The target is a CdiI immunity protein domain-containing protein from Enterobacterales, possibly a single domain of it, with the sequence: MSYLLRCYFNQDFEVLFGNADETLAAYKATETVEERLQMKAEIDYLLALSLPDDELQDILLNKIDCNYYYPNEWSSSEEWLRHIYKQMN

The starting binder is a nanobody (VHH) of 113 residues: QVQLQESGGGLVQPGGSLRLSCAASGTTLENNGQGWYRQAPGKERELVASIFSTGNTLYAESVEGRFTISRDNVKNTLYLQMNSLKPEDTAMYYCRDYYDGSWGQGTQVTVSS

Co-folded model of the target and the binder:
Amino acid sequence: MSYLLRCYFNQDFEVLFGNADETLAAYKATETVEERLQMKAEIDYLLALSLPDDELQDILLNKIDCNYYYPNEWSSSEEWLRHIYKQMN
Amino acid sequence: QVQLQESGGGLVQPGGSLRLSCAASGTTLENNGQGWYRQAPGKERELVASIFSTGNTLYAESVEGRFTISRDNVKNTLYLQMNSLKPEDTAMYYCRDYYDGSWGQGTQVTVSS
């Protein structure tokens, strides 16, 4: 998951890939099944911790440095993570 | 609609064993992550064990070596095998599917002499 957010949702992602869902599609089309399963397991770990949304948001936007400001489109960080998770199936 | 149904709780003496089940409908557990949580009266719900999409597992320190999480993909059922039970394991136990965020209704485990 950190790899997805750092490398695909970088500061140029809209020029490179398009919107958020197009960026996810590029990741899915480019990366191995093994990488996608590892990314899903990282999401599982974060969801398992049941963190307050402000803590999870800080992790995704600040510590990992995701350049897609998903709070404008998603009601919570967990909802966005579940969306990513569902797109990989 | 997604439903998770826990069962297998009950009253057991210290040192005893129980196996909890979580039967899922309206969602598929295979290739997704799930967990067991517990909540004792007056305490916050806490993570007990997870099984991740990769099949890797994670346990709370307090239960490691005594509890085993597993999944039967044919029956679409999550399990928690609980051995060497202690009074502090007394709680309502819940299963959760991380894919859709669903919770079960809970099954009570009471460890008392």

The site is largely helical, spanning target residues Leu37 to Ala48 and Arg82 to Lys86, with Ser50 and Asn89 in loops. The binder meets it with all three complementarity-determining regions (CDRs) and framework Tyr37. Numbering is sequential along each chain and follows no antibody scheme.

All structures and outcomes here are predictions; nothing has been measured. Each step alters the binder and is compared with the reference, the best design up to that point.

## Step 1: Position 99

Grafting Tyr99Asp onto the starting design is predicted to loosen its grip greatly. In CDR3, Tyr99 rests against target Tyr85 and Lys86, whereas the variant cannot be placed reliably. A short, charged side chain probably cannot replace that packing, even beside a lysine.

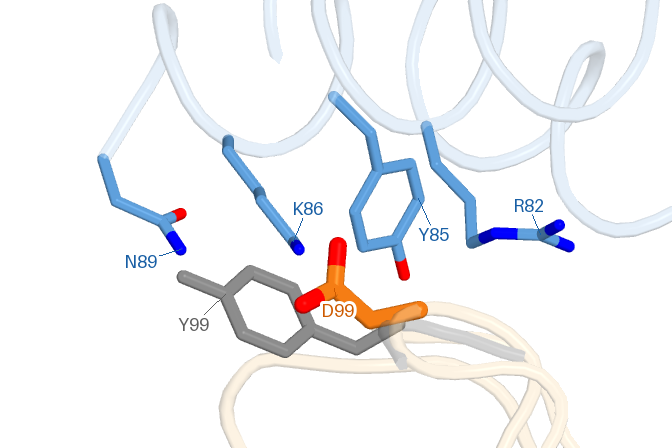
Tyr99Asp overlaid on the reference pose near target Tyr85 and Lys86, with the old side chain gray, the new one orange and target residues blue. Each close-up shows one of several predicted models, with close polar atoms joined by dashes; the description keeps to bonds found in a majority of the models.

## Step 2: Positions 31 and 100

Our calculations indicate that Asn31Thr/Asp100Phe strongly disfavors complex formation. Asn31 in CDR1 hydrogen-bonds through its backbone to target Lys40, while Asp100 in CDR3 only grazes target Arg82. No dependable pose emerges, and neither substitution can be singled out.

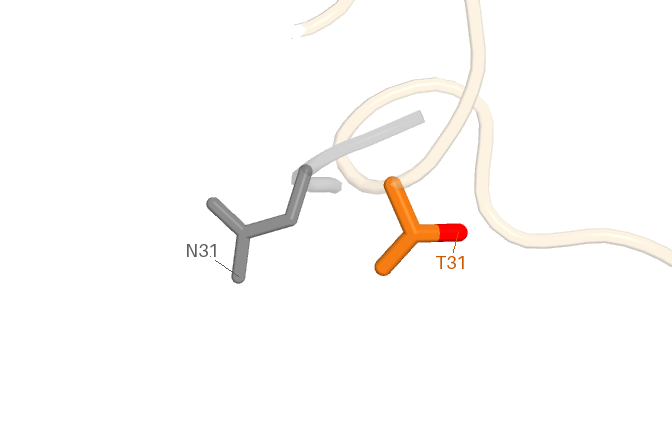
Asn31Thr, with no target residue close enough to be drawn.

## Step 3: Position 54

The CDR2 substitution Thr54Asn strengthens predicted binding. Asparagine keeps threonine's contacts with target Leu37 and Ala41 and adds a hydrogen bond to target Gln38, plausibly because its amide reaches farther. Binder Ser53 also exchanges a hydrogen bond to the target's Ala41 backbone for one to its Tyr85. This design becomes the reference.

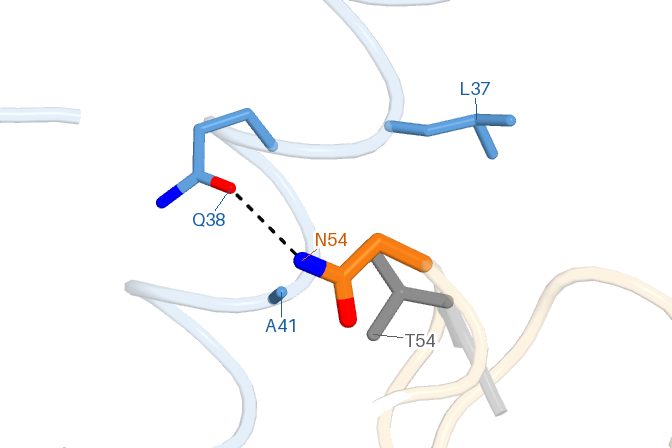
Thr54Asn beside target Leu37, Gln38 and Ala41.

## Step 4: Positions 53 and 54

Introducing Ser53Tyr/Asn54Met greatly loosens the modelled grip. Ser53 lies against target Lys40 and hydrogen-bonds to target Asp44 and Tyr85; the variant has no trustworthy pose. A ring may crowd this space, and methionine lacks the amide that engages target Gln38, so either could be responsible.

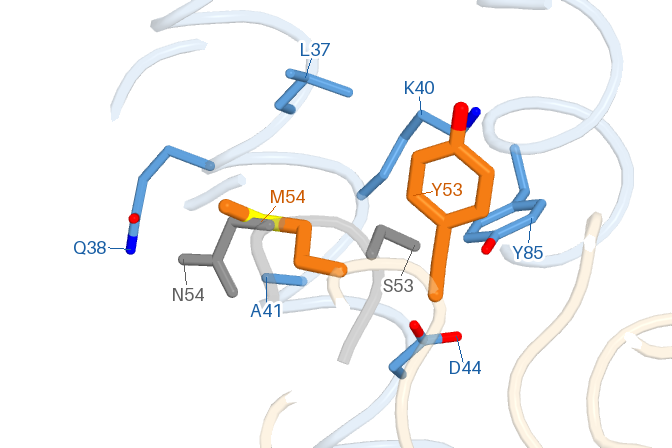
Ser53Tyr/Asn54Met near target Gln38, Lys40, Asp44 and Tyr85.

## Step 5: Positions 52 and 54

By our calculations, Phe52Ser/Asn54His makes complex formation far less favorable. Phe52 in CDR2 covers target Ala41, Asp44 and Tyr45, and the variant's placement is uncertain. Serine offers little nonpolar surface, although histidine may also fit poorly beside target Gln38.

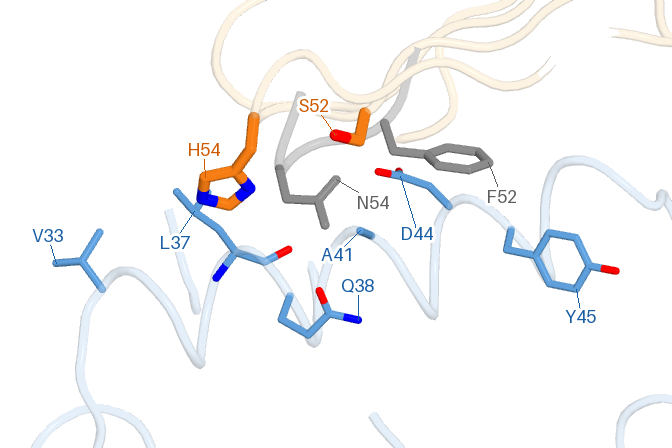
Phe52Ser/Asn54His overlaid on the reference pose near target Gln38, Ala41, Asp44 and Tyr45.

## Step 6: Position 98

In CDR3, Tyr98Arg sharply weakens predicted binding. Tyrosine contacts target Asp44 and Ala48, with a backbone hydrogen bond to target Arg82. Arginine loses that bond but lies against target Leu47 and Ala48 and forms a salt bridge with target Asp44, while binder Arg96 gains one with target Glu78. However, binder Asn31, Asn32 and Gly33 lose their hydrogen bonds to target Lys40 and Tyr85. The new ion pairs apparently cannot compensate for loosening CDR1.

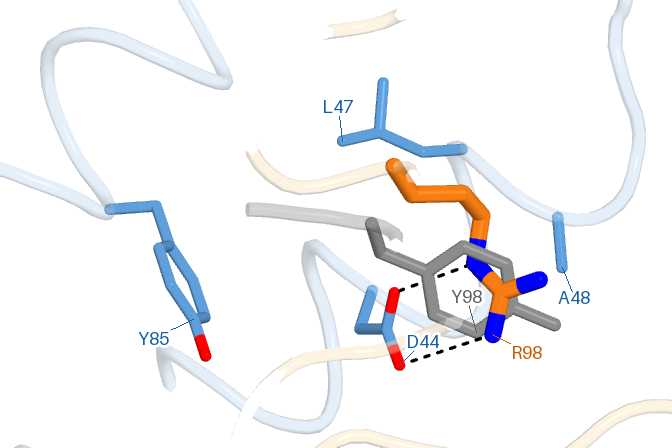
Tyr98Arg among target Asp44, Leu47, Ala48 and Tyr85.

## Step 7: Position 54

Placing Asn54Gly in the reference is expected to loosen its hold. Glycine merely brushes target Leu37, giving up the contact with target Ala41 and the hydrogen bond to target Gln38. Together with step 3, this suggests that both the bulk and the amide of asparagine are useful.

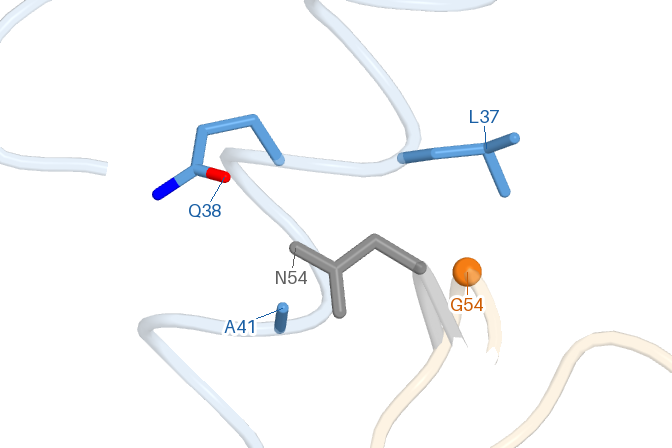
Asn54Gly beside target Leu37, Gln38 and Ala41.

## Step 8: Position 99

The calculations show Tyr99Lys strongly disfavoring the complex. Tyrosine's packing against target Tyr85 and Lys86 gives way to an unreliable pose. Repulsion from target Lys86 is possible, but aspartate fares badly too, suggesting that this position suits an uncharged side chain.

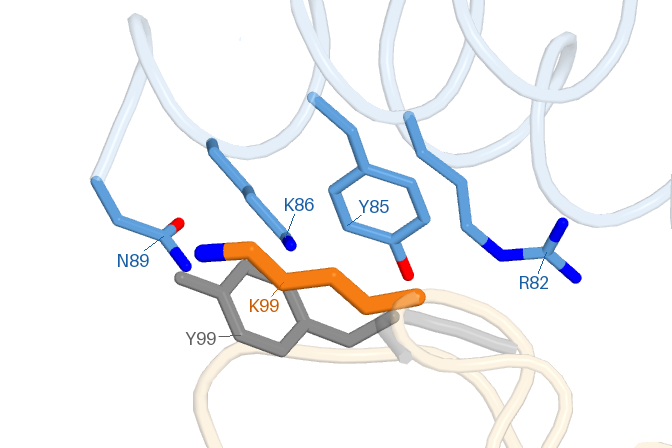
Tyr99Lys overlaid on the reference pose near target Arg82, Tyr85 and Lys86.

## Step 9: Positions 52 and 53

The CDR2 pair Phe52Val/Ser53Thr weakens predicted binding. Valine retains contact with target Ala41, Asp44 and Tyr45, and threonine reproduces serine's interactions. Only the hydrogen bond from binder Asn32 to target Lys40 disappears. Two adjacent β-branched residues may strain the loop, but the contacts explain little.

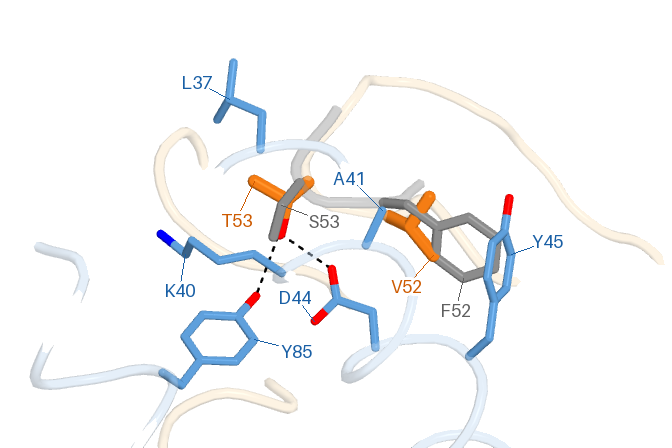
Phe52Val/Ser53Thr near target Lys40, Ala41, Asp44, Tyr45 and Tyr85.

## Step 10: Position 33

Grafting Gly33Asn onto the reference is predicted to loosen its grip severely. The backbone of this CDR1 glycine hydrogen-bonds to target Tyr85, and with asparagine no credible pose is found. Such a close approach may leave little room for a side chain.

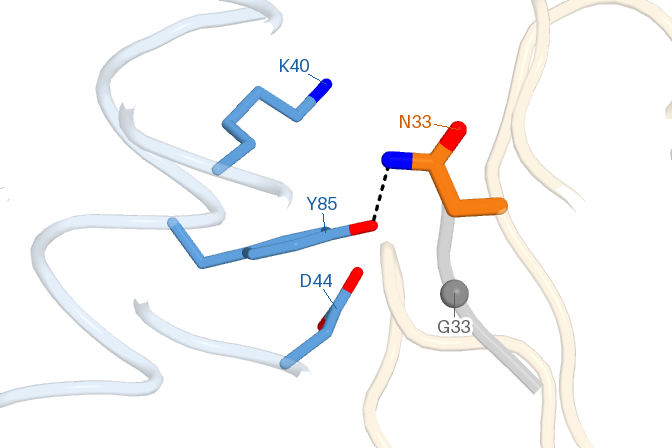
Gly33Asn near target Lys40, Asp44 and Tyr85.

## Step 11: Positions 52 and 53

Our calculations indicate that Phe52Tyr/Ser53Asp heavily disfavors association. Both original residues contact target Asp44, and the variant cannot be positioned with confidence. A carboxylate at 53 may repel that aspartate, though the added hydroxyl at 52 could also contribute.

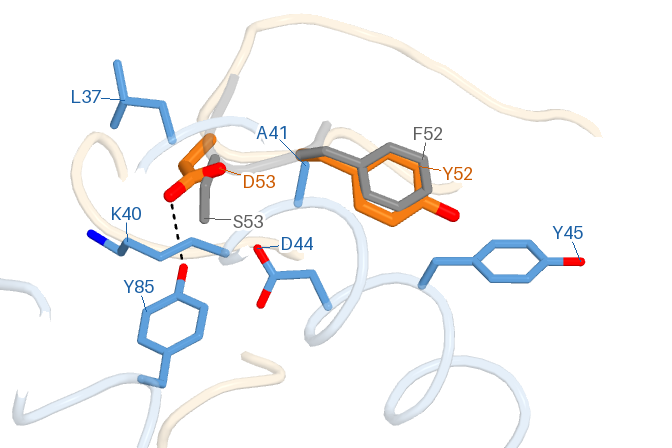
Phe52Tyr/Ser53Asp near target Lys40, Asp44, Tyr45 and Tyr85.

## Step 12: Positions 52 and 99

Spanning CDR2 and CDR3, Phe52Leu/Tyr99Met strengthens predicted binding. Leucine keeps target Ala41 and Asp44 but loses Tyr45, while methionine takes over the packing against target Tyr85 and Lys86. No contact is added, so the gain may reflect a closer fit of flexible nonpolar chains, without either deserving sole credit. Both enter the reference.

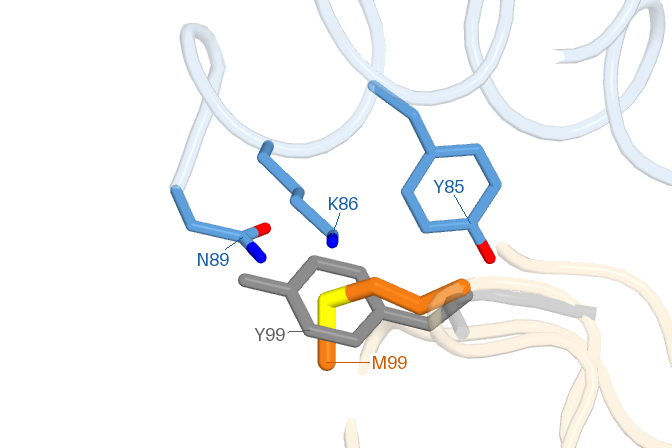
Tyr99Met beside target Tyr85, Lys86 and Asn89.

## Step 13: Position 55

Adding Gly55Asp leaves the modelled grip essentially unchanged. Neither residue makes a persistent target contact from this CDR2 position, which probably explains the tolerance. The reference keeps glycine.

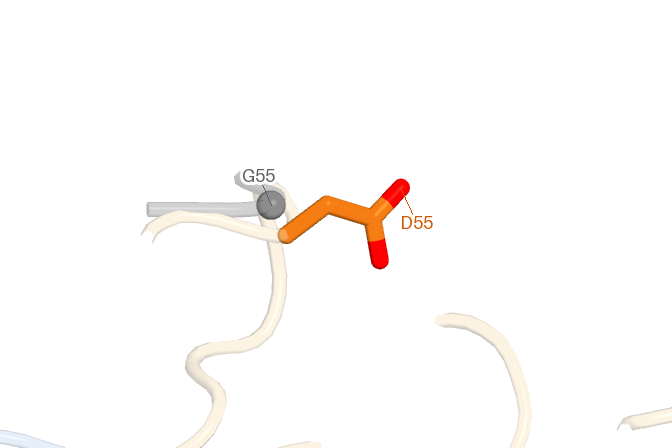
Gly55Asp, with no target residue near enough to be drawn.

## Step 14: Position 53

In our calculations, Ser53Arg strongly disfavors complex formation. Serine fits among target Lys40, Asp44 and Tyr85, whereas arginine yields no reliable pose. Although it could in principle pair with the aspartate, it is probably too large and would bring positive charge near the lysine.

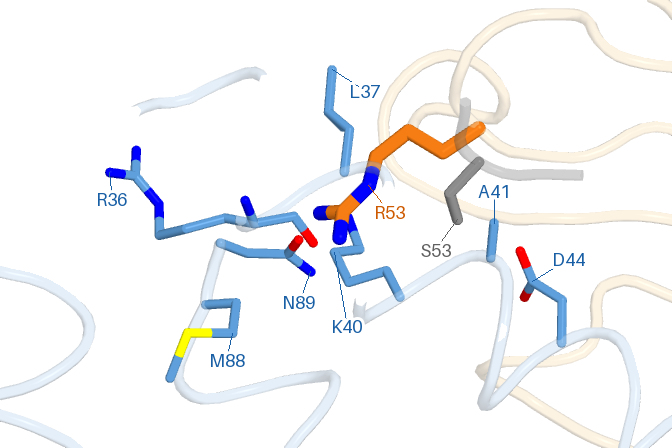
Ser53Arg overlaid on the reference pose near target Leu37, Lys40, Ala41 and Asp44.

## Step 15: Position 101

The CDR3 substitution Gly101Glu greatly weakens predicted binding. Glycine skims target Arg82, but glutamate finds no lasting partner. The pose shifts, and binder Asn31 and Asn32 lose contacts with target Leu37, Lys40 and Tyr85. Glycine may permit a loop shape that keeps the binder seated.

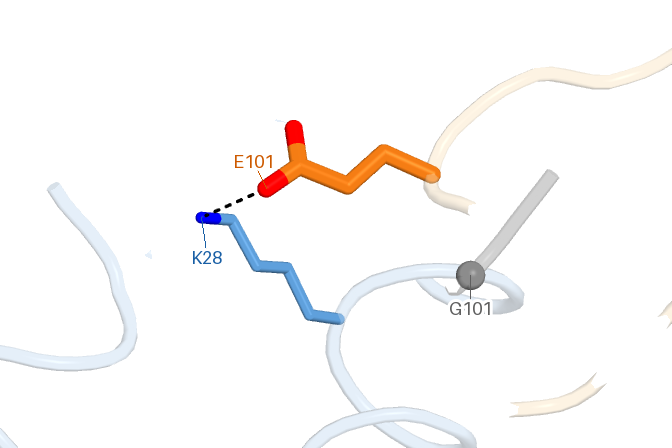
Gly101Glu near target Lys28, with the reference binder overlaid on the variant's pose.

## Step 16: Positions 53 and 101

Grafting on Ser53Asp/Gly101Ala is expected to loosen the grip substantially. Aspartate forms a salt bridge with target Lys40 and still bonds to target Tyr85, but loses serine's hydrogen bonds to target Asp44. Ala101 only grazes target Glu79 and Arg82. Binder Asn31 and Asn32 lose their bonds to target Lys40, so a salt bridge again coincides with a loosened CDR1, although either substitution could be the cause.

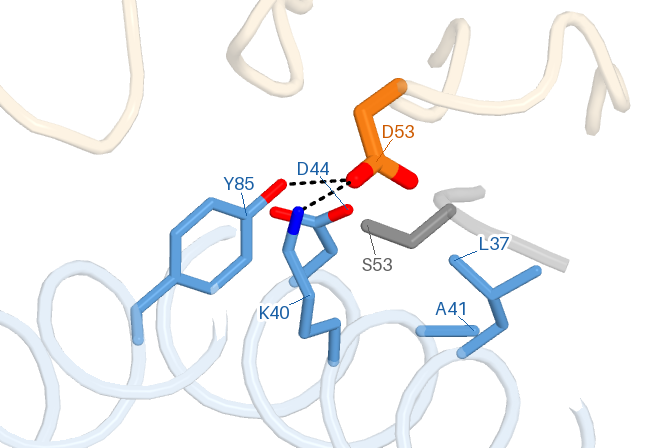
Ser53Asp near target Lys40, Asp44 and Tyr85.

## Step 17: Position 99

Our calculations indicate that Met99Trp disfavors complex formation. Tryptophan preserves the packing against target Tyr85 and Lys86 and adds a backbone hydrogen bond to target Arg82, while binder Asn31 loses target Leu37. The large ring may displace the binder a little, but the contacts do not clearly explain the decline.

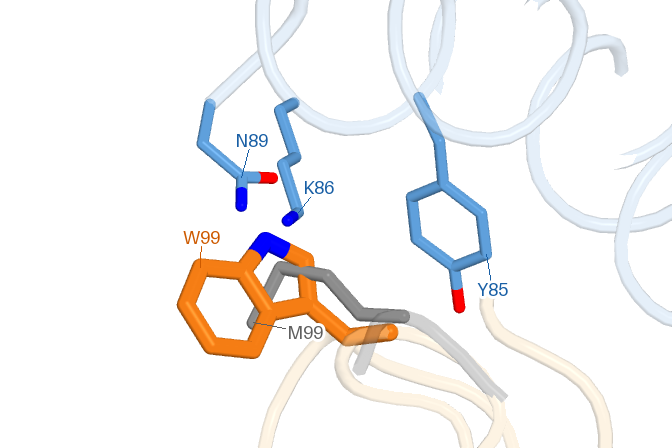
Met99Trp beside target Tyr85, Lys86 and Asn89.

## Step 18: Positions 52 and 98

The two-loop change Leu52Phe/Tyr98Ser weakens predicted binding. Phenylalanine regains target Tyr45. Serine hydrogen-bonds to target Asp44 and touches target Tyr85, but gives up tyrosine's contact with target Ala48. Binder Tyr37 loses its bond to that alanine's backbone, and binder Ser53 trades target Lys40 and Tyr85 for the backbones of target Leu37 and Ala41. Removing the ring at 98 may drive this rearrangement, though its effect is not isolated.

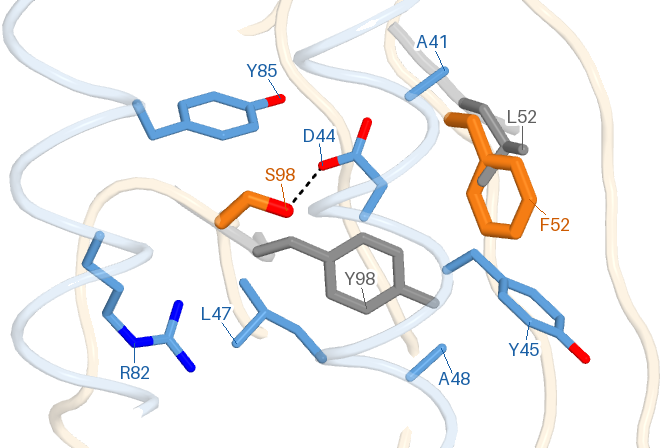
Leu52Phe/Tyr98Ser near target Asp44, Tyr45, Ala48 and Tyr85.

## Step 19: Positions 53 and 100

Grafting Ser53Ala/Asp100Tyr onto the reference improves its predicted grip. Alanine keeps the contact with target Lys40 and the backbone hydrogen bond to target Asp44, showing that serine's hydroxyl is dispensable in this combination. Tyr100 lies against target Lys86, where aspartate only brushed target Arg82. That added packing is a plausible benefit, but the two contributions cannot be separated. Both are retained.

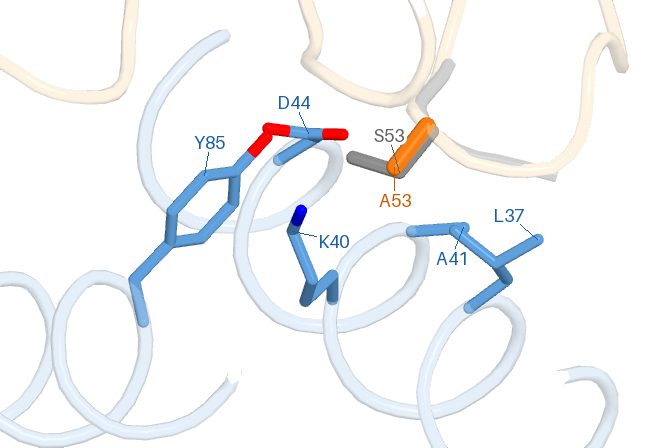
Ser53Ala near target Lys40, Asp44 and Tyr85.

## The resulting design

The best design carries Phe52Leu/Ser53Ala/Thr54Asn/Tyr99Met/Asp100Tyr and is predicted to bind far better than the starting nanobody, with a confidently modelled interface. Its sequence is: QVQLQESGGGLVQPGGSLRLSCAASGTTLENNGQGWYRQAPGKERELVASILANGNTLYAESVEGRFTISRDNVKNTLYLQMNSLKPEDTAMYYCRDYMYGSWGQGTQVTVSS

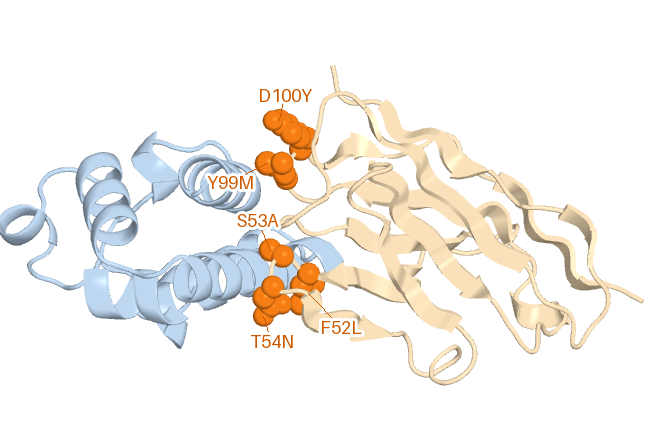
The final complex, with the target pale blue, the binder pale orange and side chains that differ from the start shown as orange spheres.

## What the target asks of a binder

Along the target helix from Leu37 to Ala48, the predictions favor a compact CDR2: a nonpolar residue such as leucine at 52, a small uncharged one at 53, and asparagine at 54 to reach target Gln38. Binder Tyr37, Leu58 and Arg96 also contact this helix, but are untested. In CDR3, the predictions favor tyrosine at 98 against target Asp44 and Ala48, and methionine at 99 with tyrosine at 100 over target Tyr85 and Lys86. Support for the choices at 52, 53, 99 and 100 comes partly from paired substitutions.

The predictions also favor preserving the hydrogen bonds from binder Asn31, Asn32 and Gly33 to target Lys40 and Tyr85, and keeping glycine at 33 and 101. They argue against bulk at 53, tryptophan at 99, and the charges tried at 53, 98, 99 and 101; only position 55, which makes no steady contact, tolerates a new charge. Despite its charged residues, this site appears to reward close packing and intact hydrogen bonds more than added salt bridges.